# Redesigning a nanobody against an excisionase family protein

The surface this nanobody covers is largely nonpolar: a proline-rich N-terminal loop carrying a tryptophan, beside a strand with a run of valines. It belongs to an excisionase family DNA binding protein from Haloactinospora alba.

Target sequence: MSIPHSWPAPLLRPGDVAEVFGVTTSTVNVWVREGRLSPVVVTPGGHRRFLPDDVHTLLAAIHHQDGGGQA

Starting nanobody: QVQLVESGGGLVQAGGSLRLSCAASGYTDSILIMGWFRQAPGKEREGVAAMFIAPDRPLYADSVKGRFTISRDKGKNTVYLQMDSLKPEDTATYYCAAQYLGRGGEEEIQWGQGTQVTVSS

The two are predicted to dock like this:
């Protein structure tokens, strides 16, 4: 696995991810449970952190699905 | 906060080896990532190797895979970069970086002062 392009930019908290997509943190938690998004670090306090690269990949995938026209 | 001390740079012939060290002190329990960047004159700083912590997961730039190895001393916040099969293209100032949770839970990055690595042909 290669160095992330975003490094050393800050990792994202679940709330930061939720804000990017305009959803709740509960939705982000569902995505993690379903394997659509995975944290790269769990802090000592047990809080998940995400790579900006992975979040942007998911955003692009969702945008493509919407642009693909499935109703 | 977090303080970083780098060591181990120097001059070596192509094909040689060096080992860099970076020791972190202070509030080290909050460190999320430790790793190495490098910058040659007239070039942009680039990531070389990173250790994502808890669980430990090493990552490498494609240009150094198979030649460089990052490792961490468990129980200490010290990372090492073993650099083998060195090439003149590896000549750069190498900077240790620690990405950590600061006061208030915001991520911060601390940079070392850099150590010179020069690889002669």
């Amino acid at each position: 696995m290669s160095i992330p392009h975003s490094w050393p930019a800050p990792l994202l908290r679940p709330g930061d991810v939720a804000e990017v997509f305009g959803v709740t943190t509960s939705t982000v938690n569902v995505w993690v449970r379903e394997g659509r998004l995975s944290p790269v670090v769990v802090t000592p306090g047990g809080h998940r952190r995400f790579l900006p690269d992975d979040v942007h990949t998911l955003l692009a995938a969702i945008h493509h699905q919407d642009g693909g026209g499935q109703a | 906060q977090v303080q970083l001390v780098e060591s181990g740079g120097g001059l070596v012939q192509a094909g040689g080896s060096l080992r860099l060290s970076c020791a972190a002190s202070g509030y080290t329990d909050s460190i999320l990532i430790m790793g190495w960047f490098r910058q040659a004159p007239g070039k942009e700083r680039e990531g070389v190797a990173a250790m994502f912590i808890a669980p430990d997961r090493p990552l490498y730039a494609d240009s150094v895979k198979g030649r460089f190895t990052i490792s961490r001393d468990k129980g200490k916040n010290t990372v090492y970069l073993q650099m083998d099969s060195l090439k003149p293209e590896d000549t750069a100032t190498y900077y240790c970086a620690a990405q950590y949770l600061g006061r208030g839970g915001e991520e911060e990055i601390q940079w070392g002062q850099g150590t010179q690595v020069t690889v002669s042909s």

Numbering is sequential along each chain and follows no antibody scheme. All structures and outcomes here are computed predictions, untested by experiment. Each step is compared with the baseline, the best design up to that point.

## Step 1: F52M

The replacement F52M, in CDR2, ranks lower than the starting design. The binder's Phe52 rests against target Pro4, Val40, Val41 and Leu51, spanning loop and strand. With methionine the complex cannot be modelled reliably, so the need for a broad, rigid ring is only an inference.

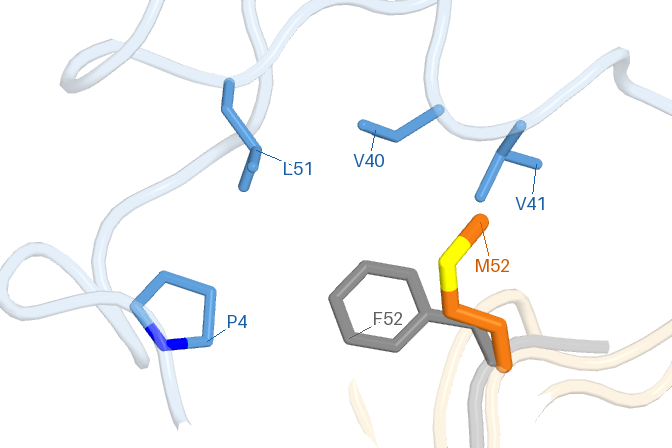
F52M laid onto the earlier design's pose, with the old side chain gray, the new one orange, and target Pro4, Val40, Val41 and Leu51 blue. Only one of the repeated predictions is pictured each time, with dashes for its possible hydrogen bonds; a bond that most other predictions lack is treated as absent in the text.

## Step 2: I33H

Predicted affinity decreases with I33H in CDR1. The original isoleucine lies against target Trp7 and Leu11, while the histidine variant has no dependable placement. A polar ring probably suits this greasy patch poorly.

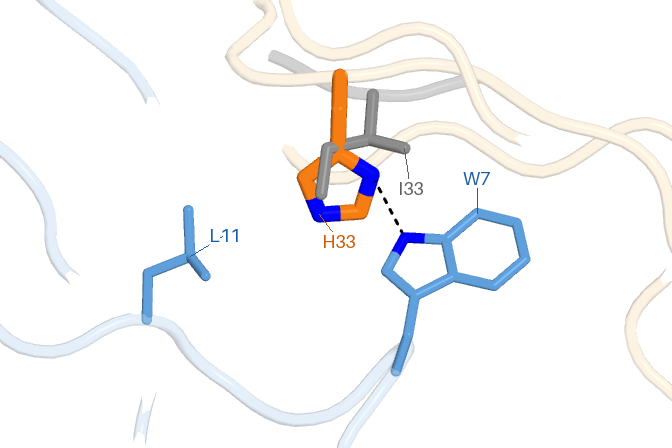
I33H beside target Trp7 and Leu11.

## Step 3: Q99F

Q99F, in CDR3, is computed to be unfavorable. The binder's Gln99 hydrogen-bonds to target Trp7 and the backbone of Ala9. A phenylalanine side chain cannot make those bonds, a plausible cause, although the variant's position on the target is uncertain.

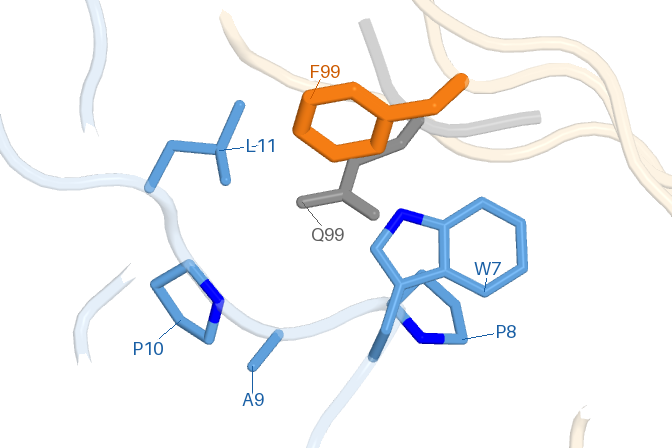
Q99F with the target stretch from Trp7 to Leu11.

## Step 4: A50L

A50L, in CDR2, is expected to enhance affinity and becomes the baseline. Alanine reaches only target Trp7, whereas leucine also meets Ile3. The larger side chain likely fills spare room and buries more nonpolar surface.

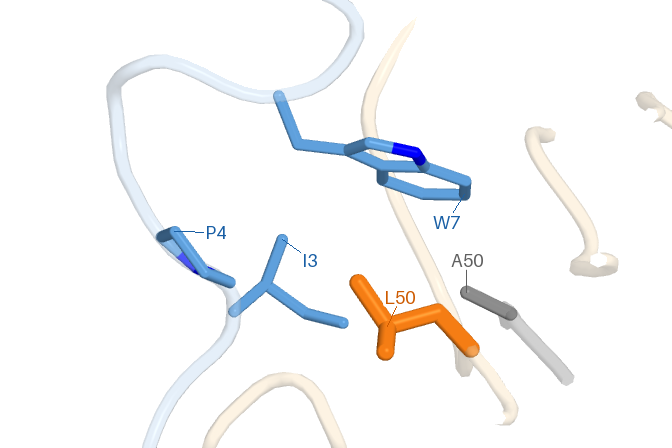
A50L with target Ile3, Pro4 and Trp7.

## Step 5: I53V

The CDR2 replacement I53V ranks lower, so isoleucine stays. Both side chains only graze target Val41, and the contacts do not explain the difference.

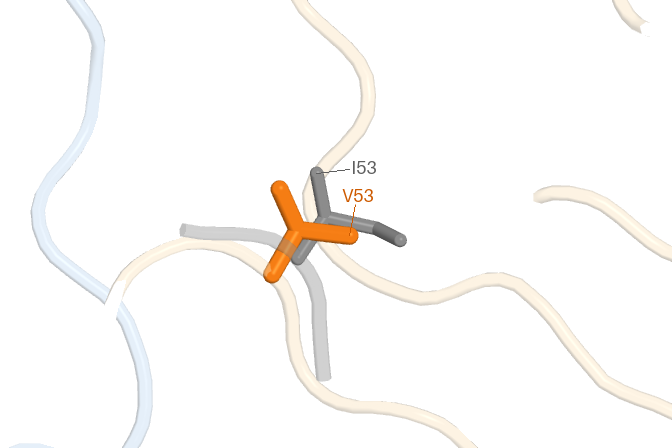
I53V, with no target residue near enough to draw.

## Step 6: L59G

Predicted affinity increases with L59G in CDR2, and it is carried forward. Leucine leans on target Met1 and Pro4, while glycine merely brushes Met1 and Ile3. Its neighbors gain, however: binder Leu50 reaches target Pro4, binder Phe52 meets target Met1, and binder Tyr60 forms a backbone-to-backbone hydrogen bond with that same methionine.

Removing the side chain may let the target's N-terminus settle closer. This apparently outweighs the loss of a salt bridge between binder Glu107 and target Arg49.

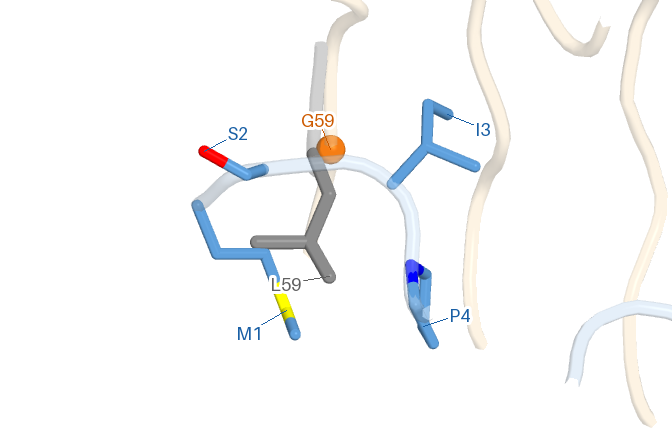
L59G with target Met1, Ser2, Ile3 and Pro4.

## Step 7: L50I

L50I is computed to be favorable, giving a new baseline. Both isomers touch target Ile3, Pro4 and Trp7, and binder Asp62 loses its hydrogen bond to target Ser2. The contacts do not account for the gain, though isoleucine, branching nearer the backbone, may fit the space better.

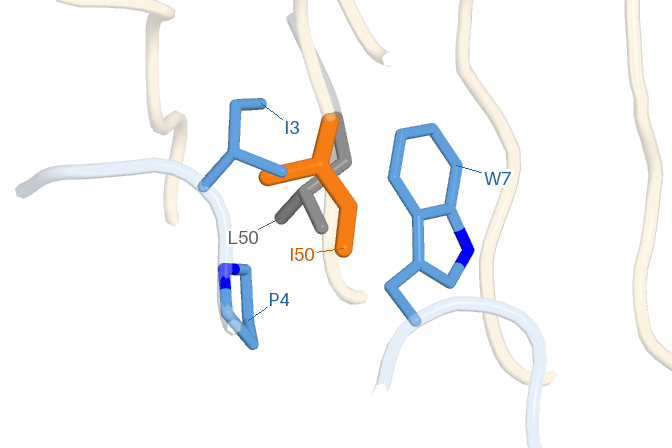
L50I with target Ile3, Pro4 and Trp7.

## Step 8: I33V/E107W

Together, I33V/E107W are expected to reduce affinity, and neither is kept. In CDR1, the shorter valine hardly reaches target Trp7 and Leu11. In CDR3, tryptophan still sits against target Pro10 and Leu11 but lacks glutamate's hydrogen bond to the Leu11 backbone. Either loss, or both, could be responsible.

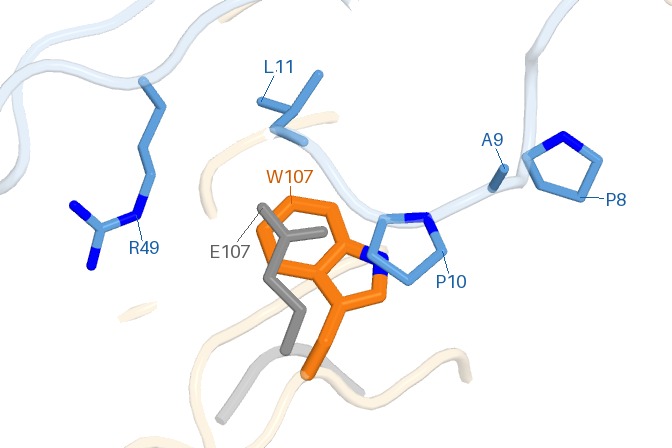
E107W with target Pro8, Ala9, Pro10, Leu11 and Arg49.

## Step 9: Q99E

Q99E ranks far lower than the baseline. By now, binder Gln99 lies against target Pro8 and hydrogen-bonds to Trp7 and the backbones of Pro8 and Ala9. Glutamate retains only the Trp7 bond. Binder Glu107 regains its salt bridge to target Arg49 but comes away from Pro10.

Glutamine's amide can donate hydrogen bonds to backbone carbonyls, which a charged carboxylate cannot. That difference, perhaps with the cost of burying a charge, would explain why so similar a shape fares so badly.

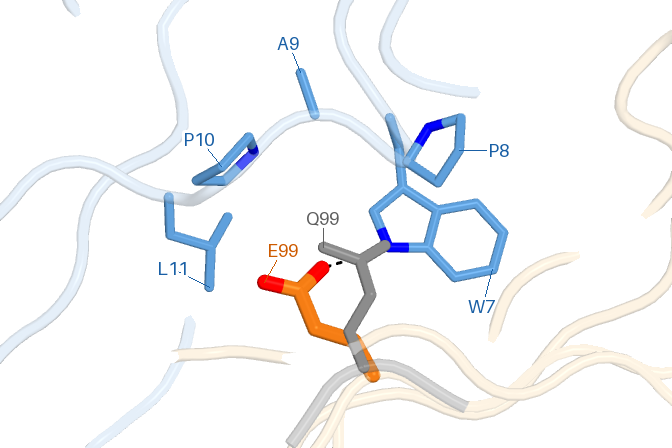
Q99E with the target stretch from Trp7 to Leu11.

## Step 10: I50M

With I50M, predicted affinity decreases, so isoleucine remains. Methionine touches the same target residues, Ile3, Pro4 and Trp7, and binder Lys65 gains contact with target Ser2. No lost contact explains the result, but a flexible chain may cost more to hold still than a compact, branched one.

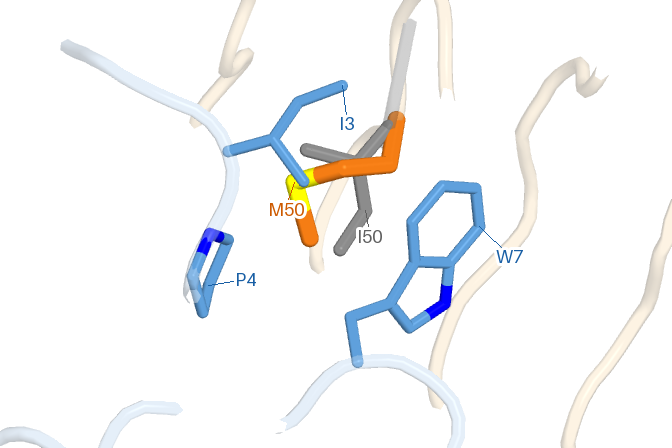
I50M with target Ile3, Pro4 and Trp7.

## Step 11: D29V

D29V, in CDR1, leaves predicted affinity about unchanged and is not adopted. Aspartate skims target Pro44, and valine makes no lasting contact. Although binder Glu107 no longer rests on target Leu11, position 29 itself seems to contribute little.

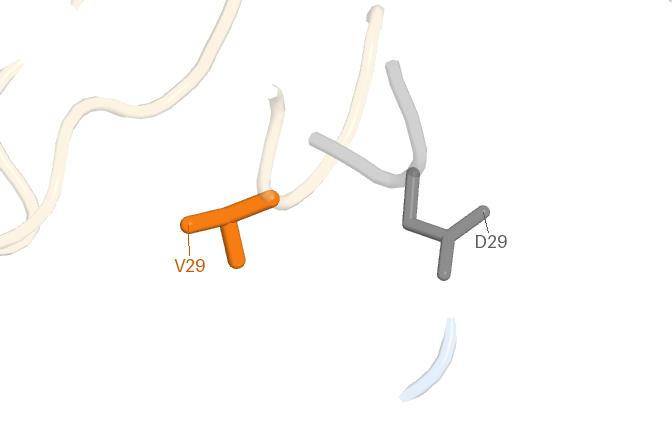
D29V, with the old binder laid onto the new pose and no target residue near enough to draw.

## Step 12: G35K

G35K, in CDR1, is computed to be strongly unfavorable. Glycine makes only glancing contact with target Trp7. Lysine presses against it and hydrogen-bonds to the target backbone at His5 and Trp7, but the nanobody now sits differently. The original arrangement probably has no room for a long side chain, so the new contacts come at the expense of the overall fit.

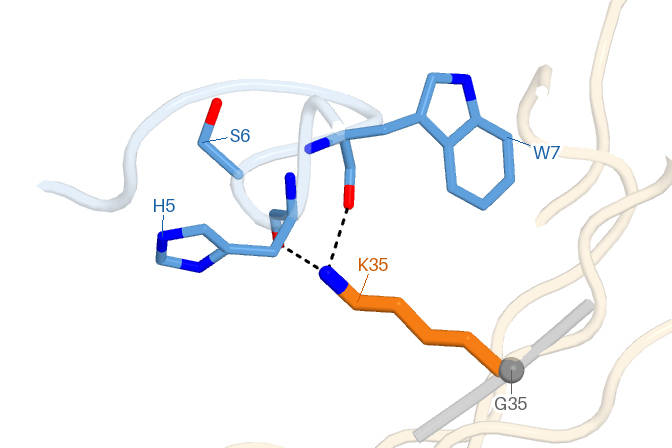
G35K with target His5, Ser6 and Trp7.

## Step 13: Q99T

Q99T is expected to reduce affinity, and glutamine stays. Threonine scarcely reaches target Trp7 and loses the bonds to Trp7, Pro8 and Ala9, while binder Glu107 recovers its salt bridge to target Arg49. Polarity alone seems insufficient here without glutamine's reach.

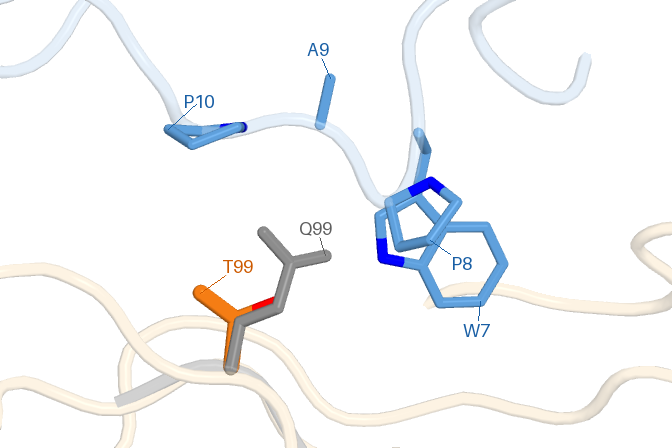
Q99T with target Trp7, Pro8, Ala9 and Pro10.

## Step 14: A54N/D56E

The CDR2 pair A54N/D56E ranks higher, and both replacements enter the baseline. Binder Ala54 only brushes target Val41 and Val42, whereas Asn54 hydrogen-bonds to the Val42 backbone, including through its own backbone. Binder position 56 has no persistent target contact before or after. The new bonding is the likelier cause, but neither replacement is tested alone.

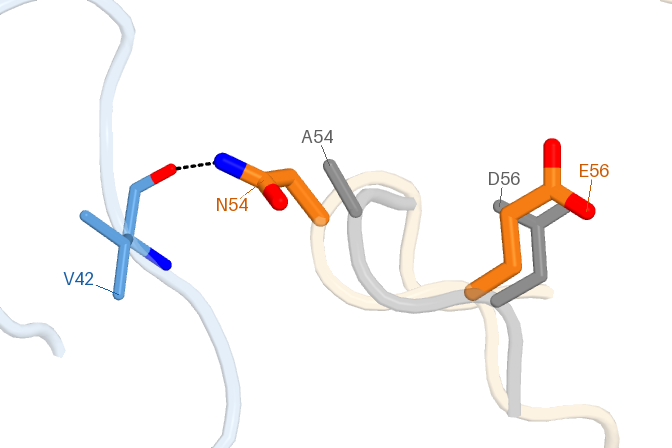
A54N/D56E with target Val42.

## Step 15: S30D

S30D, in CDR1, ranks about level with the baseline, which stays as it is. Serine and aspartate both just graze target Pro44, suggesting that this edge of the interface tolerates a charge without benefiting from it.

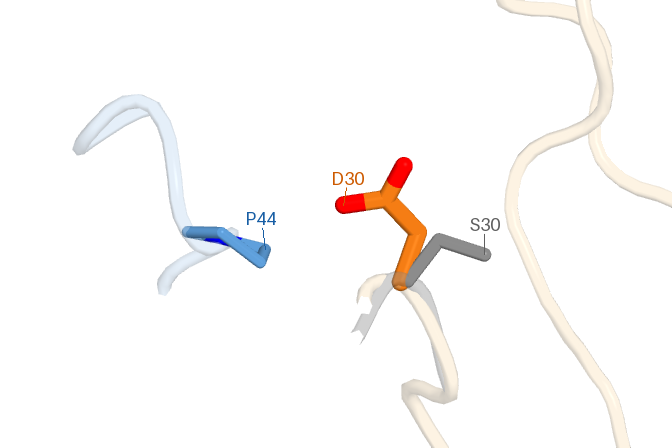
S30D with target Pro44.

## Step 16: D29G/I33W

Predicted affinity decreases sharply with D29G/I33W in CDR1. Binder Gly29 loses aspartate's faint contact with target Pro44. Binder Trp33 touches target Pro8 as well as Trp7 and Leu11, and binder Glu107 gains salt bridges to target Arg13 and Arg49.

Against that, binder Leu32 and Ile50 part from target Thr43 and Pro4, respectively, and binder Gln99 loses its bond to target Trp7. The bulky ring may wedge the surfaces apart, though glycine could also loosen the loop.

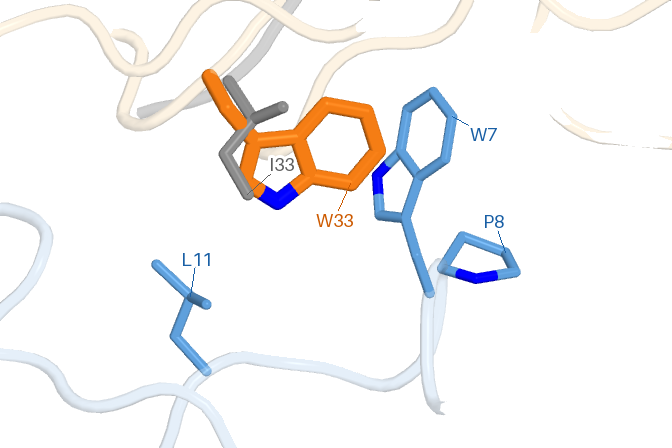
I33W with target Trp7, Pro8 and Leu11.

## The resulting design: A50I/A54N/D56E/L59G

The best design is the one from step 14. It ranks far higher than the start, and its interface is predicted with confidence.

Final nanobody: QVQLVESGGGLVQAGGSLRLSCAASGYTDSILIMGWFRQAPGKEREGVAIMFINPERPGYADSVKGRFTISRDKGKNTVYLQMDSLKPEDTATYYCAAQYLGRGGEEEIQWGQGTQVTVSS

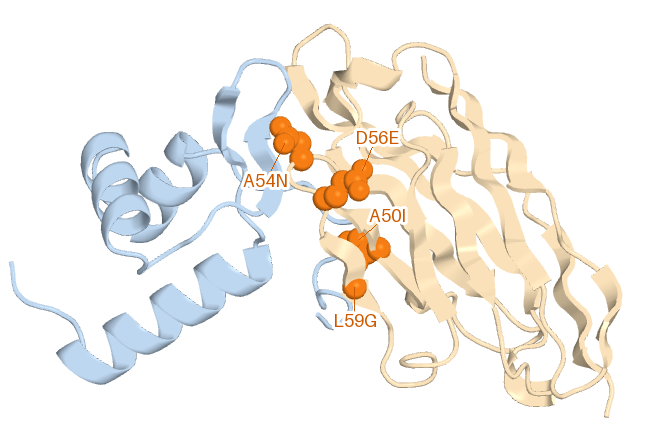
The final complex, with the target pale blue, the binder pale orange and the side chains that differ from the start as orange spheres.

## What this target wants

The predictions favor a snug nonpolar surface around the target's N-terminal loop. Binder Ile33, Phe37 and Ile50 surround target Trp7, while the aromatic binder Phe52 links target Met1 to Val40, Val41 and Leu51. Isoleucine does best among the residues tried at binder position 50, and glycine is preferred at 35 and 59, apparently because it leaves room.

The favored polar contacts mostly address the target's backbone. The binder's Tyr60, Gln99 and Glu107 bond along the loop, and its Asn54, introduced with Glu56, bonds to the strand. Position 99 appears to need both the length and the amide of glutamine.

The predictions argue against replacing the binder's Gln99 or Phe52, crowding position 35, or putting a polar residue at 33. Resizing position 33 also looks risky, though it is tried only in paired replacements. Salt bridges to target Arg49 do not rescue designs that give up hydrogen bonds to the loop, so the fit around target Trp7 is the feature to protect.